Researcher: What surface of the target does this nanobody cover?

Modeller: A patch of an ASCH domain-containing protein from Bacillota, where strands, loops and helical residues bring lysines and arginines together with leucine, isoleucine and tyrosine. Every structure and binding outcome here is computed rather than measured.

Researcher: The target sequence is MIYKMKLLENEFNNIKHNGKILEVRLNDEKRKNIKSGDEIIFYKLPYMKEYIGVYVEQVYVFSSFLEVYTKFPKEYFGYSNISMEEIMKKIYTIYTKEQEKVKGVMVIKFRVESKSYQ

The starting nanobody is QVQLQESGGGLVQAGDSLRLSCAASGRTEIIGAMGWFRQAPGKEREFVAASDWEPDYADSVKGRFTISRNNAKNTVYLQMNSLKPEDTAVYYCVASNPLDSDGSTRPEDYAYWGQGTQVTVSS

Should I expect the nanobody mutations Leu99Glu and Asp109Glu to boost binding?

Modeller: No, expect a decline. Leu99, in CDR3, rests against target Arg25, Ile94 and Tyr95, and its backbone hydrogen-bonds to target Arg31. Binder Asp109 has no lasting contact. The mutant cannot be placed reliably, but a charge probably suits that partly nonpolar site poorly.

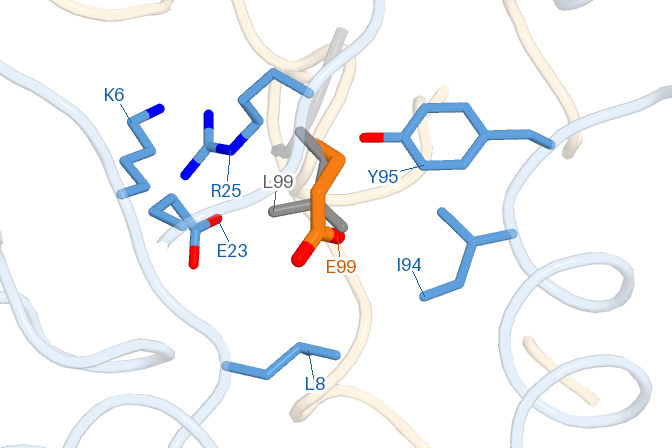
Leu99Glu near target Arg25, Ile94 and Tyr95, with the old side chain gray, the new one orange and target residues blue. The close-ups each come from a single predicted structure, whose polar contacts are dashed; the text counts only contacts that most of the models share.

Researcher: In the model, do Leu99Gly and Ser104Lys tighten or loosen the complex?

Modeller: They loosen it, and the predicted arrangement is uncertain. Glycine removes the leucine's packing surface, while CDR3 Ser104, which grazes target Lys30, becomes a like charge. Either could hurt.

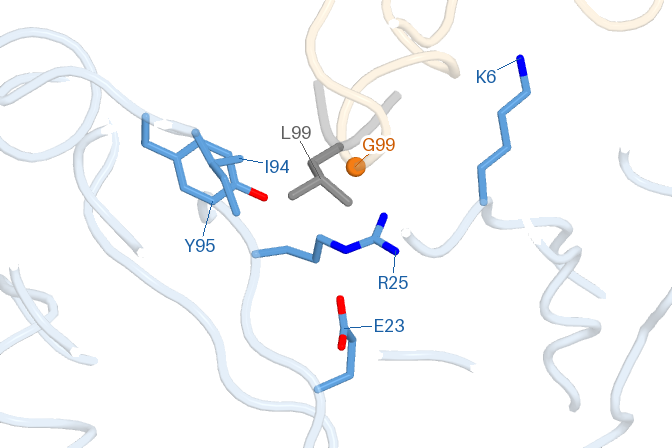
Leu99Gly with target Arg25, Ile94 and Tyr95.

Researcher: Do Ile31Val, Asp52Trp and Asp109Glu reduce affinity?

Modeller: Yes, predicted affinity falls. In CDR2, Asp52 forms a salt bridge with target Lys6, which tryptophan cannot replace. CDR1 Ile31 only brushes target Leu45, and binder Asp109 has no regular partner. That points to the salt bridge, although no dependable structure confirms it.

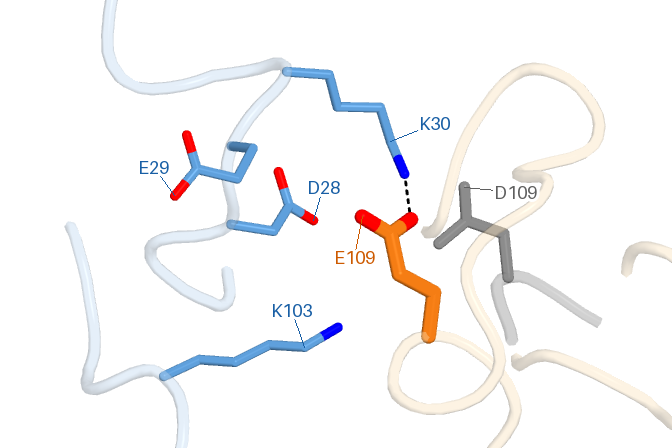
Asp109Glu with target Asp28, Glu29, Lys30 and Lys103.

Researcher: Should I expect a boost from Asp52Thr with Ser101Thr?

Modeller: No, weaker binding is predicted. CDR3 Ser101 only skims target Lys30 and Arg31, and the new contacts are uncertain. Threonine at binder position 52 is far smaller than tryptophan but also neutral, which suggests that the charge facing target Lys6 matters.

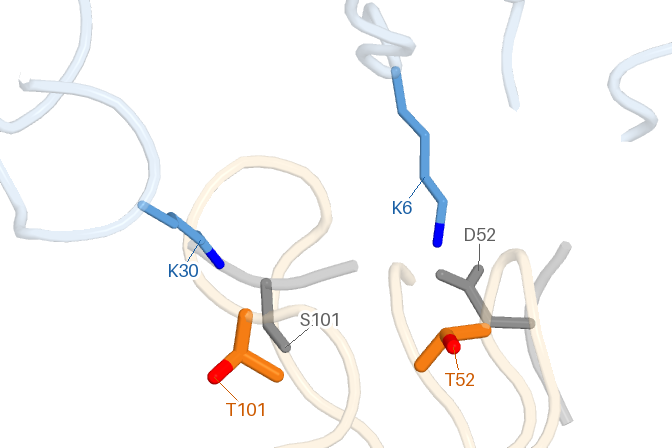
Ser101Thr and Asp52Thr with target Lys6 and Lys30.

Researcher: Do Ile30Val and Ser104Phe tighten or loosen the modelled complex?

Modeller: Neither; it is about unchanged, and the starting design remains the baseline. CDR1 Ile30 lightly touches target Leu8, as binder Ser104 does target Lys30. Such marginal positions may tolerate change, though the mutant's placement is unsure.

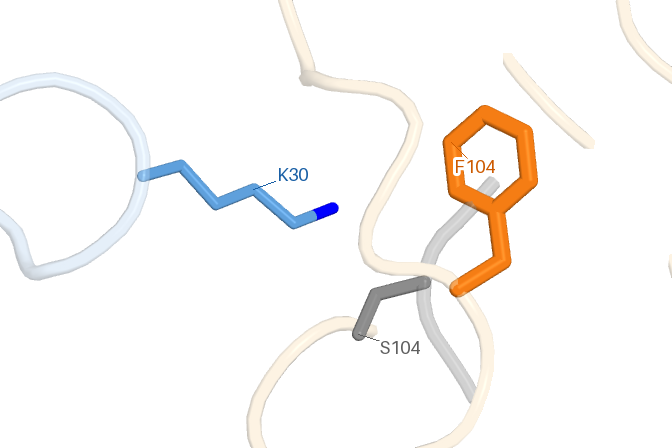
Ser104Phe beside target Lys30, with the variant overlaid on the earlier design's pose.

Researcher: Do Leu99Thr and Asp102Leu reduce affinity?

Modeller: Yes, the prediction is lower. Threonine offers less nonpolar surface than leucine, and CDR3 Asp102 gives up the charge that pairs it with target Arg31. Both are plausible costs, but the new geometry is unresolved.

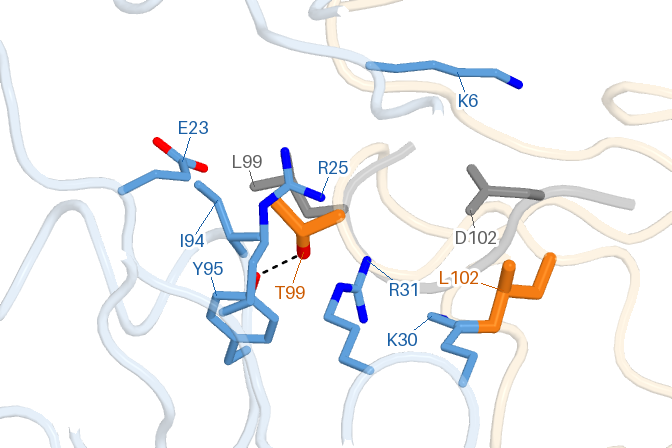
Leu99Thr and Asp102Leu with target Arg25, Arg31, Ile94 and Tyr95.

Researcher: Should I expect Trp53Phe and Leu99Tyr to boost binding?

Modeller: Yes, a boost is predicted, and both enter the baseline. In CDR2, Phe53 keeps the tryptophan's contacts with target Lys4, Met5, Lys6 and Tyr43. Tyr99 retains the leucine's partners, reaches target Lys6, Leu7 and Leu8, and hydrogen-bonds to that last residue's backbone. Binder Asp102 also gains a salt bridge to target Lys6. A longer ring with a polar tip seems to suit this site, though neither mutation is tested alone.

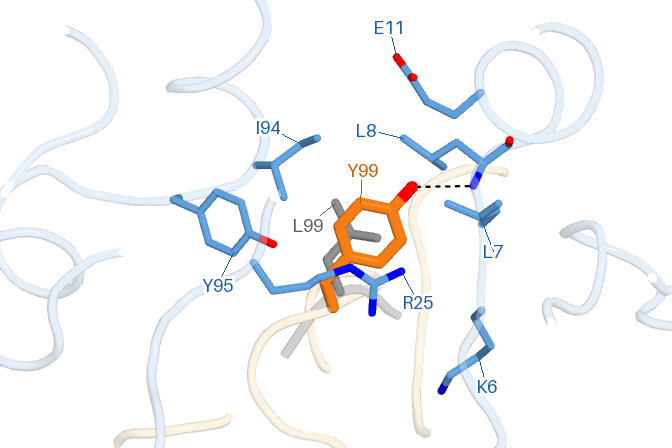
Leu99Tyr among target Lys6, Leu7, Leu8, Arg25, Ile94 and Tyr95.

Researcher: In the model, do Tyr99Trp and Asp109Gly tighten or loosen that complex?

Modeller: They loosen it, leaving no trustworthy predicted arrangement. Tryptophan is bulkier and lacks the hydroxyl that probably bonds to target Leu8. In this baseline, binder Asp109 also has a salt bridge to target Lys103, which glycine cannot make.

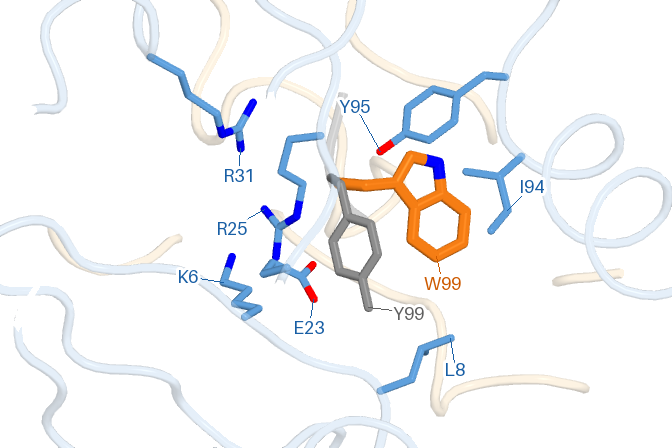
Tyr99Trp with target Leu8, Arg25, Ile94 and Tyr95.

Researcher: Do Asp100Gly and Ser101Thr reduce affinity?

Modeller: No, predicted affinity stays about level, and neither is kept. CDR3 Asp100 lies against target Tyr95 and hydrogen-bonds to target Gln99, whereas glycine merely grazes target Arg31 and Tyr95. Thr101 adds a hydrogen bond to target Asp28. With contacts also rearranging around target Lys6, gains and losses may cancel.

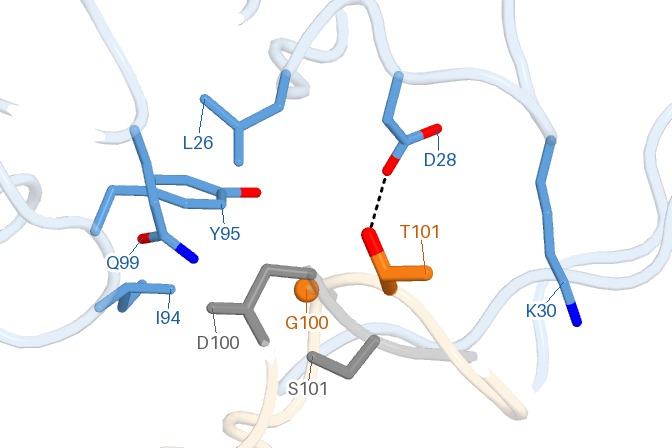
Asp100Gly and Ser101Thr with target Asp28, Lys30, Tyr95 and Gln99.

Researcher: Should I expect Ile30Leu and Asp100Ile to boost binding?

Modeller: Yes, a large boost is predicted, and both join the baseline. Leu30 only brushes target Leu8, much as before. Ile100 drops the hydrogen bond to target Gln99 but stays against target Tyr95, whose ring plausibly prefers a nonpolar neighbour. Glycine brought no gain there, so removing the charge seems insufficient. Other shifts may contribute: binder Asp56 pairs with target Lys30 and binder Ser101 bonds to target Arg31, although binder Asp102 loses its bridge to target Lys6.

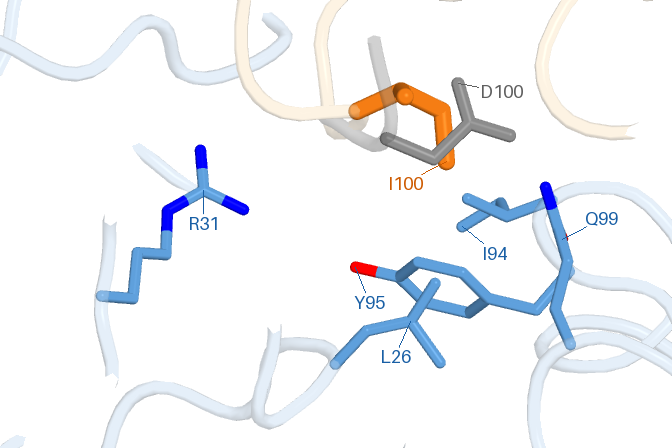
Asp100Ile with target Leu26, Arg31, Tyr95 and Gln99.

Researcher: Do Gly32Arg, Tyr99Phe and Gly103Ser tighten or loosen the complex?

Modeller: They loosen the modelled complex greatly. Phenylalanine lacks the tyrosine's hydroxyl, and arginine brings bulk and positive charge to a CDR1 position beside target Lys6. CDR3 Gly103 just skims target Lys30. The new contacts are unclear, and the hydroxyl cannot be singled out.

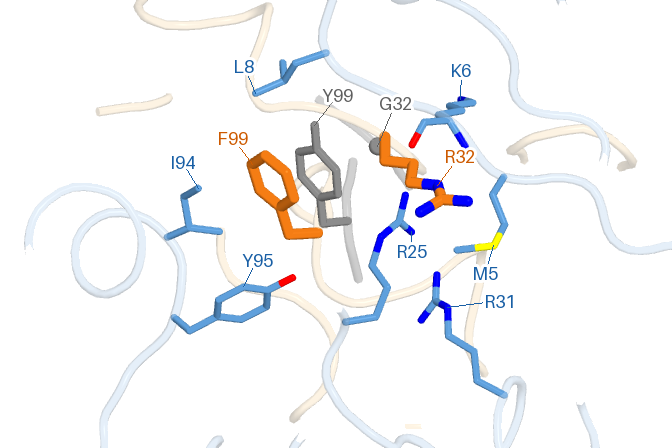
Tyr99Phe and Gly32Arg with target Lys6, Leu8, Arg25 and Tyr95.

Researcher: Does Tyr99Trp with Gly103Gln reduce affinity?

Modeller: Yes, predicted affinity drops sharply, with no reliable placement. Tryptophan again accompanies a decline, so it may fit poorly between target Leu8 and Tyr95. Replacing the glycine could also restrict the binder's loop.

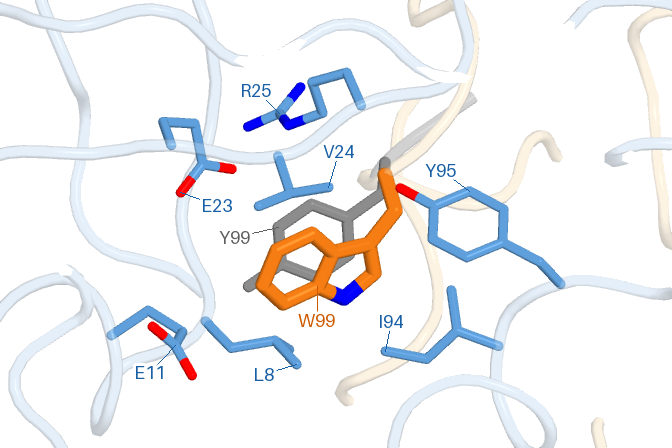
Tyr99Trp among target Leu8, Glu23, Arg25 and Tyr95.

Researcher: Should I expect a boost from Ser101Gln, Asp102Trp and Arg106Tyr?

Modeller: No, expect a steep decline. In CDR3, Ser101 hydrogen-bonds to target Asp28 and Arg31, while glutamine turns to target Met5 and Lys6. Trp102 lies against target Lys30 and Arg31 but loses the aspartate's salt bridge and backbone bond to that lysine. Tyr106 touches target Val102, giving up the arginine's bridge to target Glu98. Binder Ile100 also leaves target Tyr95. The new packing apparently cannot repay these losses.

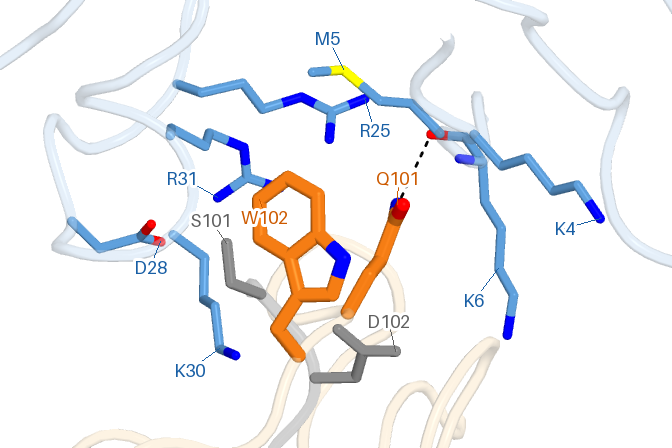
Ser101Gln and Asp102Trp with target Met5, Lys6, Asp28, Lys30 and Arg31.

Researcher: In the model, do Tyr99Asp and Ser101Tyr tighten or loosen the complex?

Modeller: They loosen it considerably, and the predicted geometry is doubtful. Aspartate is probably too short and polar to span target Leu8, Ile94 and Tyr95, while a ring replacing the serine may disrupt its hydrogen bonds.

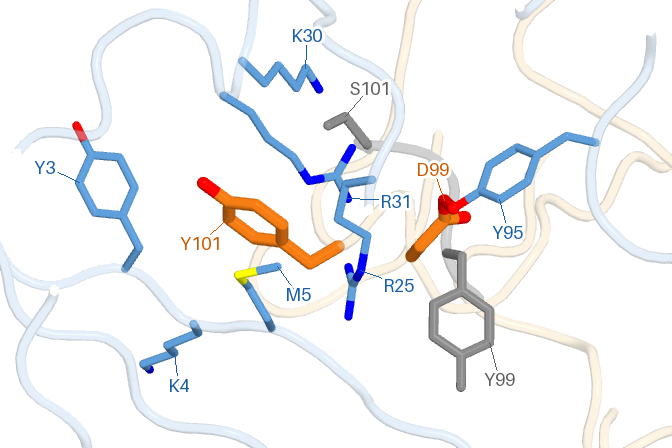
Tyr99Asp and Ser101Tyr with target Arg25, Lys30, Arg31 and Tyr95.

Researcher: Do Leu30Ile, Pro98Phe and Asp102Gly reduce affinity?

Modeller: Yes, a large reduction is predicted, and the nanobody sits differently. CDR3 Pro98 nestles against target Lys6 and Leu45, whereas phenylalanine meets target Tyr60, Phe62 and Lys71. Binder Ile30 now grazes target Ser63 and Glu67, and Gly102 loses hold of target Lys30. Losing both a rigid proline and a salt bridge may undermine the original fit.

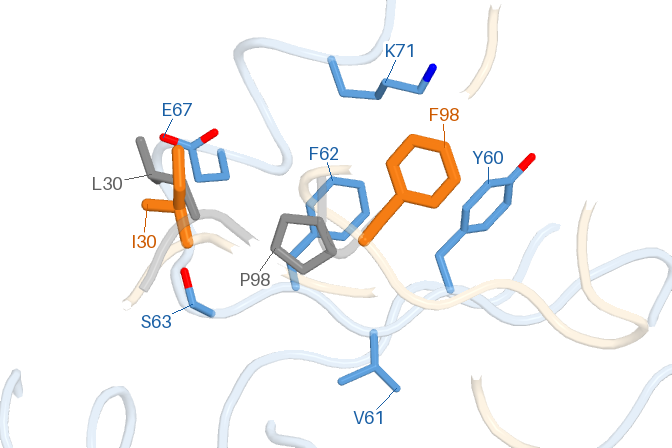
Pro98Phe and Leu30Ile with target Tyr60, Phe62, Ser63, Glu67 and Lys71, the old binder overlaid on the new pose.

Researcher: Should I expect Glu29Asp, Pro55Thr and Glu108Arg to boost binding?

Modeller: Yes, a boost is predicted, and all three are kept. CDR1 Asp29 still brushes target Leu8 and Leu45, but no longer target Pro46. CDR2 position 55 has no stable contact either way, and CDR3 Arg108 loses the glutamate's contact with target Glu98. These local changes do not explain the gain, but a shift of the nanobody might. Its Arg27 now hydrogen-bonds to target Thr93, its Leu30 meets target Ile94, and its Phe53 trades target Met5 for Met48, while its Asp56 bridge and Ser101 bond to target Asp28 disappear.

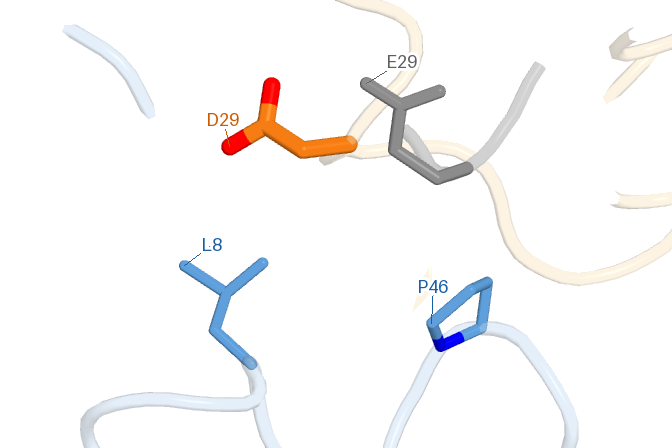
Glu29Asp with target Leu8 and Pro46.

Researcher: Which design is best overall?

Modeller: That last one, predicted to bind far better than the start, with a confidently modelled interface. It carries Glu29Asp, Ile30Leu, Trp53Phe, Pro55Thr, Leu99Tyr, Asp100Ile and Glu108Arg.

Its sequence is QVQLQESGGGLVQAGDSLRLSCAASGRTDLIGAMGWFRQAPGKEREFVAASDFETDYADSVKGRFTISRNNAKNTVYLQMNSLKPEDTAVYYCVASNPYISDGSTRPRDYAYWGQGTQVTVSS

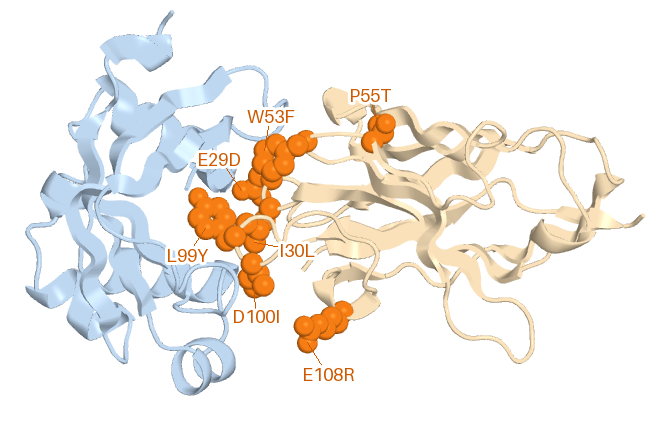
The final complex, with the target pale blue, the binder pale orange and side chains that differ from the start as orange spheres.

Researcher: What does this target want from a binder?

Modeller: The predictions favor a snug CDR3 core flanked by acidic residues, though mutations always came in groups, so each preference is an inference. At binder position 99 they favor tyrosine, whose ring spans target Leu7, Leu8, Arg25, Ile94 and Tyr95 and whose hydroxyl can bond to the backbone. Beside it, they favor proline at 98 against target Lys6 and Leu45, and nonpolar isoleucine at 100 against target Tyr95.

Around that core, the favored binder has an aromatic ring at 53 against target Lys4, Lys6, Tyr43 and Met48, leucine at 30 between target Leu8 and Ile94, and aspartates at 52 and 102. Both aspartates pair with target Lys6, and the second also with target Lys30.

The predictions argue against small, acidic or oversized residues at binder position 99, a bulky ring at 98, and neutral replacements for either aspartate.